Shaping a nanobody against the potassium binding protein Kbp

The starting design is a nanobody of 112 residues, modelled with its three CDR loops and part of its framework resting on the potassium binding protein Kbp. Both chains are numbered sequentially, without an antibody numbering scheme.

The target: MGFWDFLHGSGKKLETETPDAAPTPAVLKKEVSDLGLDTTGLEIKVEGDKVKLEGQAVSPEVKEKVILAVGNVQGVASVEAEDEPNAPAPRFHTVKKGETLSHIAKAELGHANRYMDIFEANRPMLSQPDEIYPGQVLRIPQAA

The starting nanobody: EVQLVESGGGLVQAGGSLRLSCVASGITVEDENLAWYRQPPGNERDWVATINDGGTYYADSVKGRFTVSRDNAKNTLYLQMNSLEPEDTATYYCWDHFREIWGQGTLVTVSS

Predicted structure:
């Protein structure tokens, strides 16, 4: 069972029943589907500010993207999901104030000019390479 | 200091083509992660295309129609825009992600 923390007060604003709660499972599933991510095999459950992903994604990459798509939603403080057997643990980075993708690429991949690798690893949740925010959690690609 | 100067914009009919240029000074286009952005009238800037050592990257809305390239000898970034549509109307900017520097922009107007 994997468990990831997110900044409760930051992230994409979606319709919620109360200001401090996570969106409903239906709202979260719609968001994920609107991004074009394949939720086949996954069920989304919500308890307060915690999101639980049950089942198996079509791939480890899709699962990581779904975790980030729901976790970077305002009102979500954590995401819990079943472990992926025989897959490497996810590599996530929380954006710090003042960071750009090139700063993160320098720190995480050793080369600032690899920032497009991070952008591509977070498509379609990221649509603009220059639009990231403090507290956003990003997927760092594995070594090619 | 570092400057990025865009040119090649103008008025073109739908279905037409234009080639934009971004001349860099104070940096080497070969060594930098340069990108094209555009700002449609009344809207925010949108990413269009990027070229770096890993290859070329495109927004879904322009893939297959636009080609980004660079000429290291002229220190110039290019955007070849084909099959232009009215929604491609925008001010086009080049941008240095590493230094966070924008050019002044060049206006492209696509009429129907």
């Amino acid at each position: 069972m994997g468990f990831w923390d997110f900044l409760h007060g930051s992230g994409k604003k979606l319709e919620t029943e109360t200001p401090d709660a996570a969106p409903t499972p239906a709202v979260l599933k719609k968001e994920v589907s609107d991004l074009g991510l394949d939720t086949t095999g996954l069920e989304i459950k919500v308890e307060g500010d915690k999101v639980k992903l049950e089942g198996q994604a079509v791939s480890p990459e899709v699962k990581e993207k779904v975790i980030l798509a729901v976790g970077n939603v305002q009102g979500v403080a954590s995401v819990e999901a079943e472990d992926e057997p025989n897959a490497p643990a996810p590599r996530f980075h929380t954006v710090k104030k003042g960071e750009t993708l090139s700063h993160i690429a320098k720190a995480e991949l050793g080369h600032a000019n690899r920032y497009m690798d991070i952008f591509e690893a977070n498509r379609p949740m990221l649509s603009q390479p220059d639009e990231i925010y403090p507290g956003q959690v990003l997927r760092i690609p594995q070594a090619a | 200091e570092v400057q990025l100067v865009e040119s090649g914009g103008g008025l073109v009919q739908a279905g037409g083509s234009l080639r934009l240029s971004c001349v860099a000074s104070g940096i080497t286009v070969e060594d930098e992660n340069l990108a094209w952005y555009r700002q449609p009238p009344g809207n925010e800037r949108d990413w269009v295309a990027t070229i770096n050592d890993g290859g070329t990257y495109y927004a879904d809305s322009v893939k297959g129609r636009f080609t980004v390239s660079r000429d290291n000898a002229k220190n110039t970034l290019y955007l070849q825009m084909n099959s232009l549509e009215p929604e491609d109307t925008a001010t086009y900017y080049c941008w240095d992600h590493f230094r966070e520097i924008w050019g002044q922009g060049t206006l492209v107007t696509v009429s129907s």

The binder's Trp47, Thr50 and Tyr57 gather around Met116 on a target helix, while its Asp60 forms a salt bridge with target Arg123 and its Tyr37 hydrogen-bonds to target Asp130. Nearby, the binder's Asn33 and His97 lie against target Tyr115.

Every structure here is computed, and each gain, loss or tie is an estimate rather than a measurement. Each step changes the reference, the best design so far, and is compared with it.

What happens if the binder's CDR3 takes His97→Val and Phe98→Tyr? Predicted affinity falls. The histidine hydrogen-bonds to the backbone of target Ser102, which valine's side chain cannot do, and the phenylalanine rests on target Ala112. The variant has no reliable pose, however, so its contacts are unknown and neither change can be singled out.

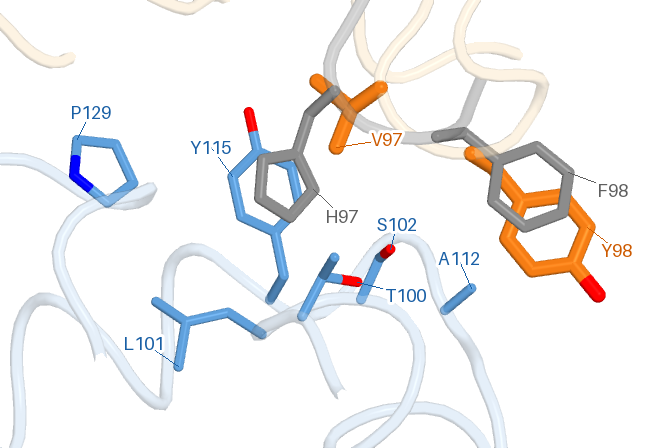
His97→Val and Phe98→Tyr near target Ser102, Ala112 and Tyr115, with old side chains gray, new ones orange and target residues blue. Only one of the repeated predictions is pictured each time, with dashes for its possible hydrogen bonds; some don't hold up in repeat predictions, and the text doesn't count them.

How does the binder fare with Asp53→Glu in CDR2 and Glu100→Gly in CDR3? Predicted affinity falls. The longer Glu53 gains a hydrogen bond to target Asn113, which aspartate only grazes, but glycine gives up the packing on target Thr100. A new hydrogen bond evidently does not guarantee a better design.

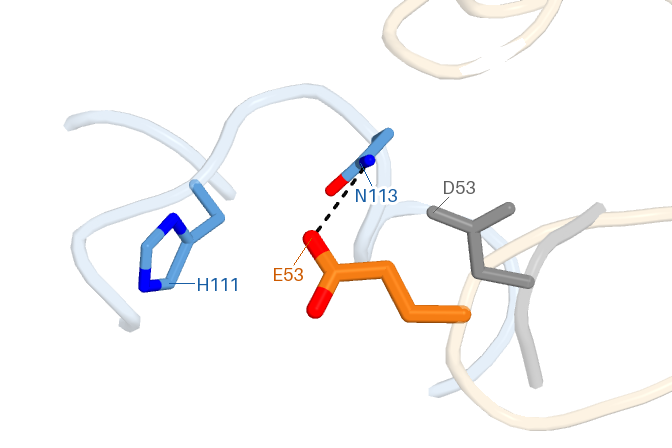
Asp53→Glu near target His111 and Asn113.

What about Asn33→Leu alone, in CDR1? Predicted affinity falls sharply. Asparagine fits against target Asn113 and Tyr115, whereas the leucine variant cannot be placed with confidence. A bulkier, nonpolar side chain may be hard to accommodate in that polar setting.

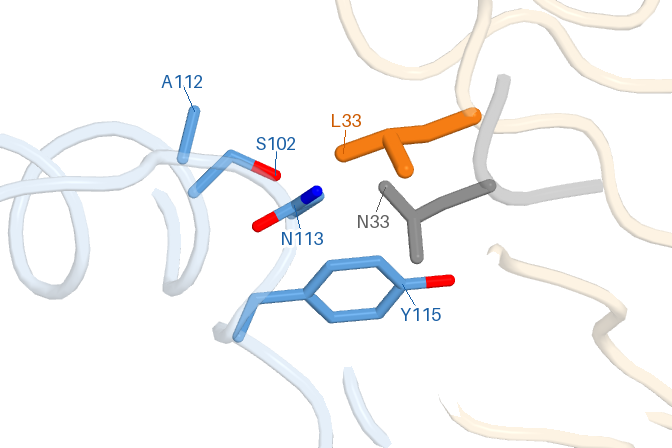
Asn33→Leu near target Asn113 and Tyr115.

And His97→Ile by itself? Here predicted affinity falls. Isoleucine still touches target Tyr115 but loses both the packing and the hydrogen bond at Ser102. This suggests that the site wants a polar group as well as bulk. The starting design is still the reference.

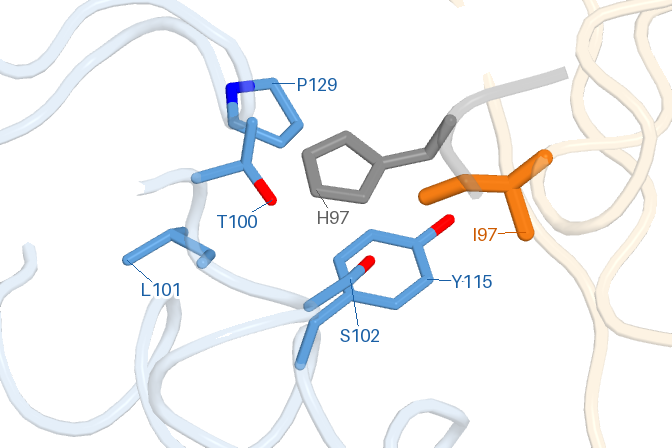
His97→Ile near target Ser102 and Tyr115.

What does Gly54→Tyr do in CDR2? Predicted affinity rises sharply. Glycine makes no lasting contact, while tyrosine lies against target Asn113 and Arg114. A flat ring suits the planar amide and guanidinium groups of such residues, and this added surface probably explains the gain. Elsewhere the binder's Phe98 picks up Asn113 and Tyr115, though its Tyr37 lets go of Asp130. This design becomes the reference.

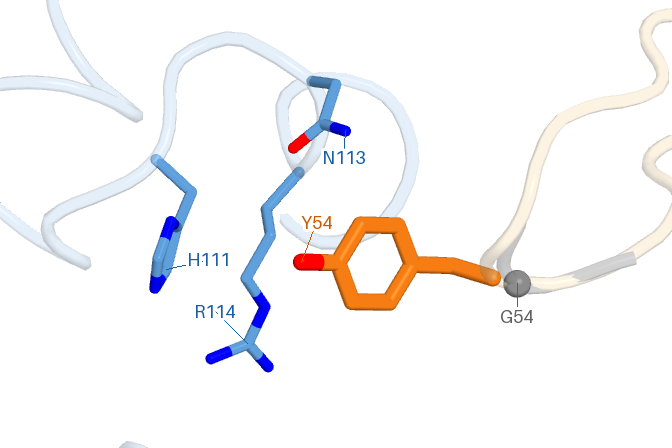
Gly54→Tyr near target His111, Asn113 and Arg114.

Suppose Tyr54→Arg comes with Ala59→Asn: what then? The result is a steep fall in predicted affinity. Arg54 forms a salt bridge with target Asp117, but gives up the ring's packing and brings positive charge close to Arg114. Residue 59 only brushes target Arg123 either way. The lost packing may matter, although the two changes cannot be separated.

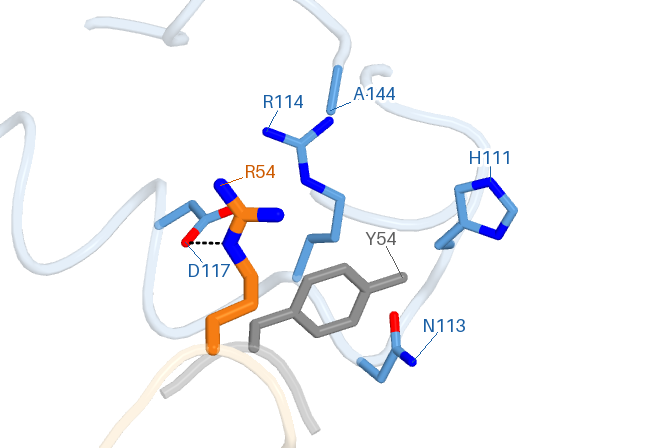
Tyr54→Arg near target Asn113, Arg114 and Asp117.

What follows from Asn33→Ser together with Arg99→Lys? Predicted affinity rises. Serine keeps the contact with target Tyr115 and adds a hydrogen bond to it, and the binder's Asn52 now packs on Asn113 and bonds to its backbone. Residue 99 has no stable contact in either form, so the small hydroxyl side chain is the likelier cause, though it is not tested alone. Both changes join the reference.

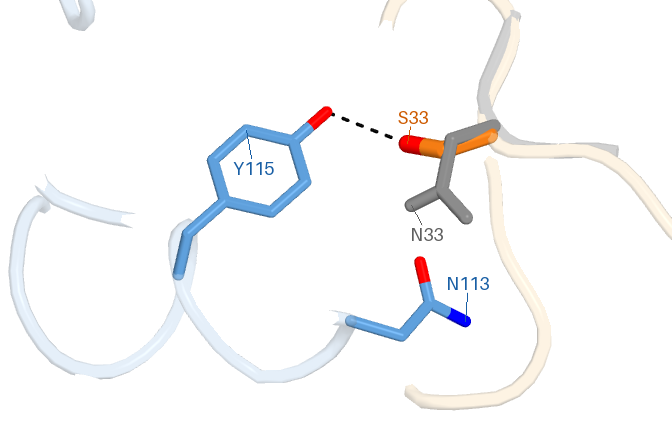
Asn33→Ser near target Asn113 and Tyr115.

How does Tyr54→Arg behave when paired with Tyr57→Trp? Predicted affinity holds about level. This time Arg54 keeps the packing on target Asn113 and Arg114 while bridging to Asp117, which may offset the like charge nearby. Trp57 covers target Met116 and Glu120 as tyrosine does, without the hydrogen bond to Asp117. Arginine at 54 thus seems tolerable in some settings, but the reference keeps both tyrosines.

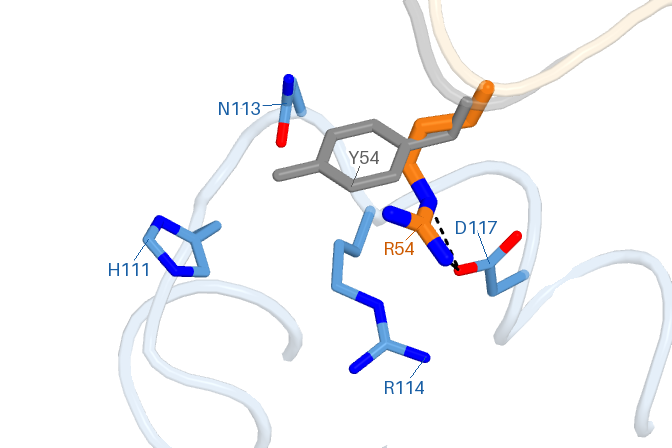
Tyr54→Arg near target His111, Asn113, Arg114 and Asp117.

What is the effect of Tyr58→Arg? Predicted affinity is essentially unchanged. Binder residue 58 hydrogen-bonds to target Arg123 through its own backbone, which a new side chain leaves in place. The reference retains tyrosine.

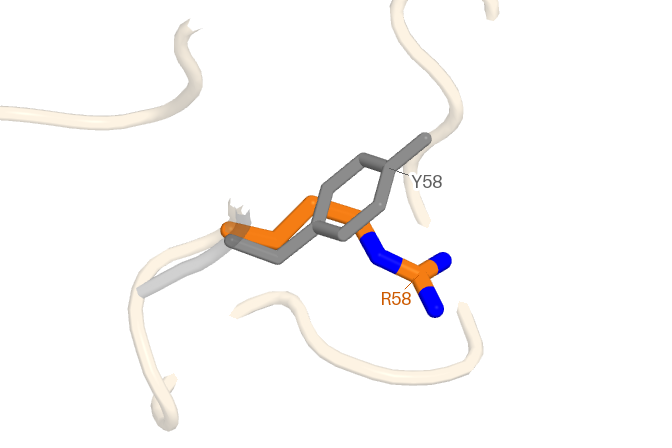
Tyr58→Arg, with no target residue near enough to show.

And reversing a charge with Glu100→Lys? Again predicted affinity stays put. In this reference neither side chain holds a contact with the target, so the charge presumably has little to act on. The change is set aside.

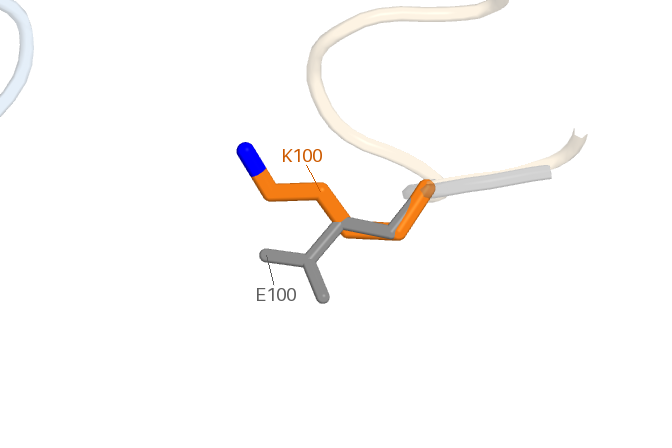
Glu100→Lys, with no target residue within drawing range.

Where do Tyr58→Asp and Phe98→Val lead? They leave predicted affinity about where it is. Asp58 preserves the backbone bond to target Arg123. Valine keeps only Ala112 of the phenylalanine's partners, dropping Ser102, Asn113 and Tyr115, but new bonds from the binder's Asp31 to target Asn113 and from its Tyr37 to Asp130 may compensate. Neither change is kept.

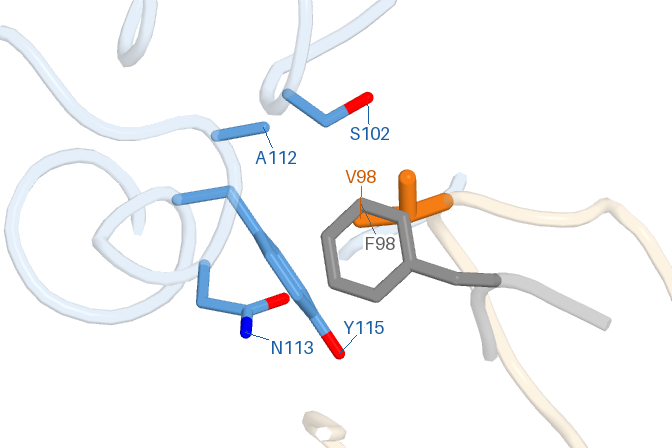
Phe98→Val near target Ser102, Ala112, Asn113 and Tyr115.

What does the binder make of Asn52→Arg? Predicted affinity falls a long way. Arginine reaches target Met116 and forms a salt bridge with Asp117, but abandons the packing and backbone hydrogen bond at Asn113. The binder's Tyr54 also loses hold of Arg114. The short asparagine appears to support a close fit that a salt bridge cannot replace.

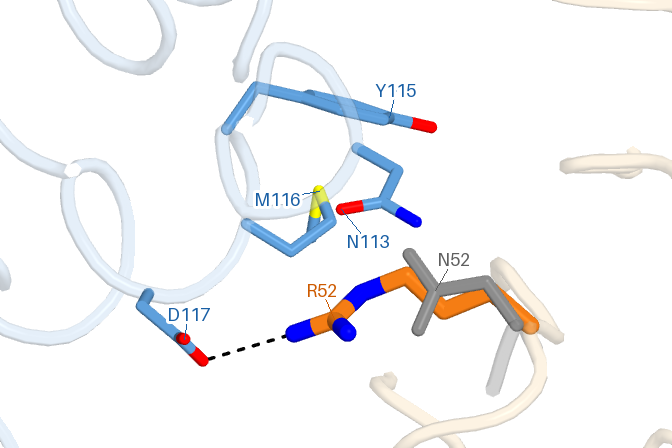
Asn52→Arg near target Asn113, Met116 and Asp117.

How does Tyr54→Leu compare? With leucine, predicted affinity falls. It touches the same target residues, Asn113 and Arg114, but the binder's Asn52 loses its backbone bond to Asn113. Leucine's branched shape may fit this surface less well than a flat group does.

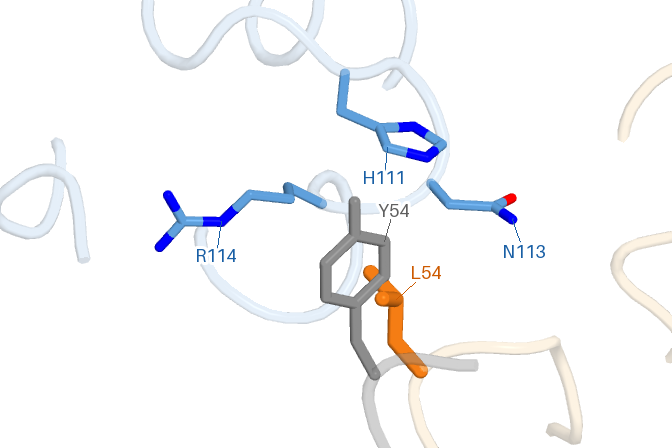
Tyr54→Leu near target His111, Asn113 and Arg114.

What if Ser33→Leu and Tyr54→Asp arrive together? Predicted affinity falls heavily. The changes remove the hydroxyl that bonds to target Tyr115 and the ring that covers Asn113 and Arg114, and no trustworthy pose emerges. The outcome echoes the earlier leucine at 33, though aspartate may contribute too.

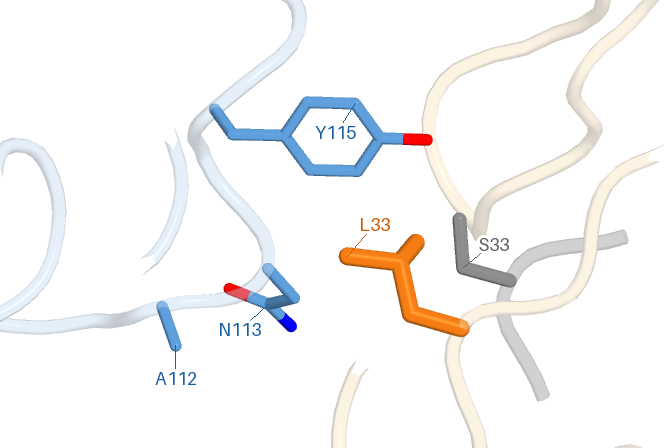
Ser33→Leu near target Ala112, Asn113 and Tyr115.

What comes of Tyr57→Arg? A fall in predicted affinity. Arginine stays on target Met116 and forms salt bridges with both Asp117 and Glu120, but loses the ring's packing on Glu120. Exposed salt bridges compete with water and restrain a flexible side chain, so they may be worth less here than an aromatic face. The reference is still the design that introduced Ser33 and Lys99.

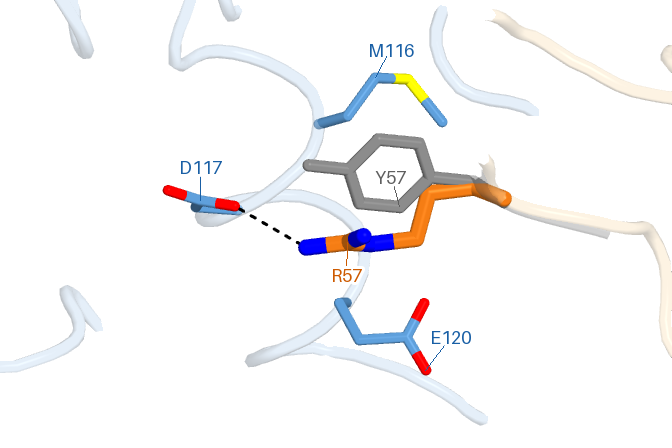
Tyr57→Arg near target Met116, Asp117 and Glu120.

How do His97→Trp and Glu100→Lys work out? Predicted affinity rises. Tryptophan retains the hydrogen bond to target Ser102 and the contact with Tyr115, and its larger ring also packs on Ser102, Pro129 and Asp130. The binder's Tyr37 regains Asp130 as well. Lys100 makes no stable contact and was neutral alone, so the gain most likely belongs to tryptophan. Both changes enter the reference.

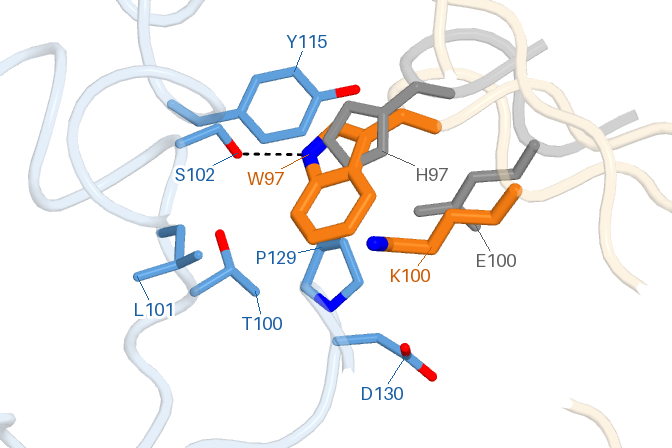
His97→Trp and Glu100→Lys, with target Ser102, Tyr115, Pro129 and Asp130.

What happens with Tyr54→Leu plus Trp97→Tyr? Predicted affinity falls. Leu54 keeps the same target neighbours. Tyr97 hydrogen-bonds to the backbone of target Ser102 and to Asp130, but misses Pro129, and the binder's Tyr37 loses Asp130. Since leucine at 54 was already costly alone, Tyr97 cannot be judged from this pair.

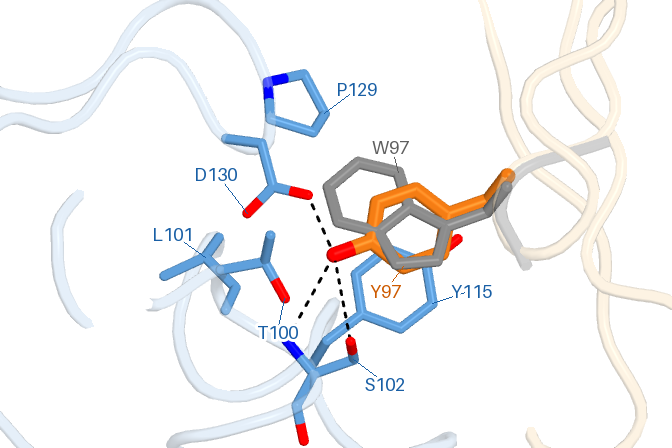
Trp97→Tyr near target Ser102, Tyr115, Pro129 and Asp130.

And Ser33→Thr with Tyr57→Arg? Predicted affinity falls steeply. The pose is too uncertain to show what becomes of the contacts with target Tyr115 and the Met116 helix. Arg57 alone gave a milder loss in an earlier reference, which hints that even threonine's extra methyl group may crowd position 33.

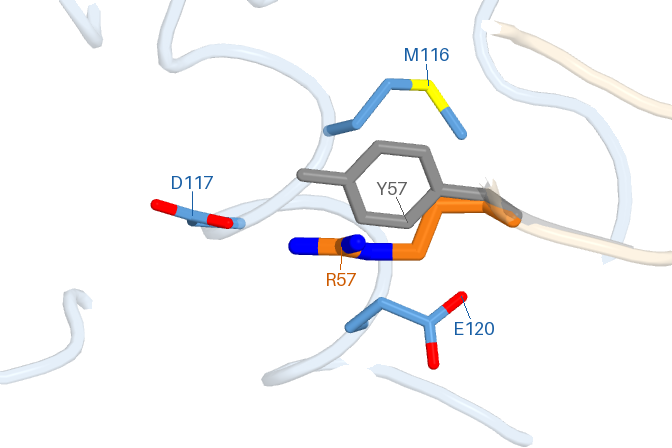
Tyr57→Arg near target Met116, Asp117 and Glu120, with the variant overlaid on the earlier design's pose.

The best design overall carries Asn33→Ser, Gly54→Tyr, His97→Trp, Arg99→Lys and Glu100→Lys. Its predicted affinity is far above that of the start, and its interface is modelled with confidence.

Its sequence: EVQLVESGGGLVQAGGSLRLSCVASGITVEDESLAWYRQPPGNERDWVATINDYGTYYADSVKGRFTVSRDNAKNTLYLQMNSLEPEDTATYYCWDWFKKIWGQGTLVTVSS

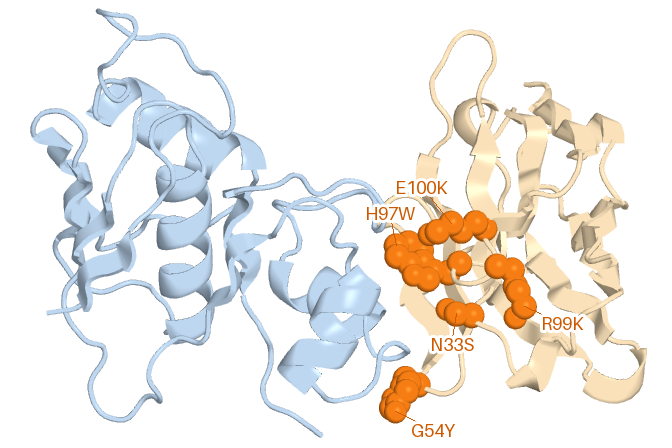
The final complex, with the target pale blue, the binder pale orange and the side chains that differ from the start as orange spheres.

So what does Kbp want from a binder? The predictions favor aromatic side chains spread over its surface: Tyr54 on target Asn113 and Arg114, Tyr57 or possibly tryptophan on target Met116 and Glu120, and Trp97 spanning target Ser102, Tyr115, Pro129 and Asp130 while keeping a hydrogen bond. Between them they favor small polar residues, with Ser33 bonding to target Tyr115 and Asn52 to the backbone of Asn113. The framework's Tyr37, Trp47 and Asp60 also contribute contacts, though none is varied here. Binder positions 58 and 100 look permissive, and 98 accepts valine in one pairing.

The predictions argue against added bulk at 33, aliphatic replacements at 54 or 97, and arginine at 52 or 57, where salt bridges to the target's acidic helix do not appear to repay the close fit they displace.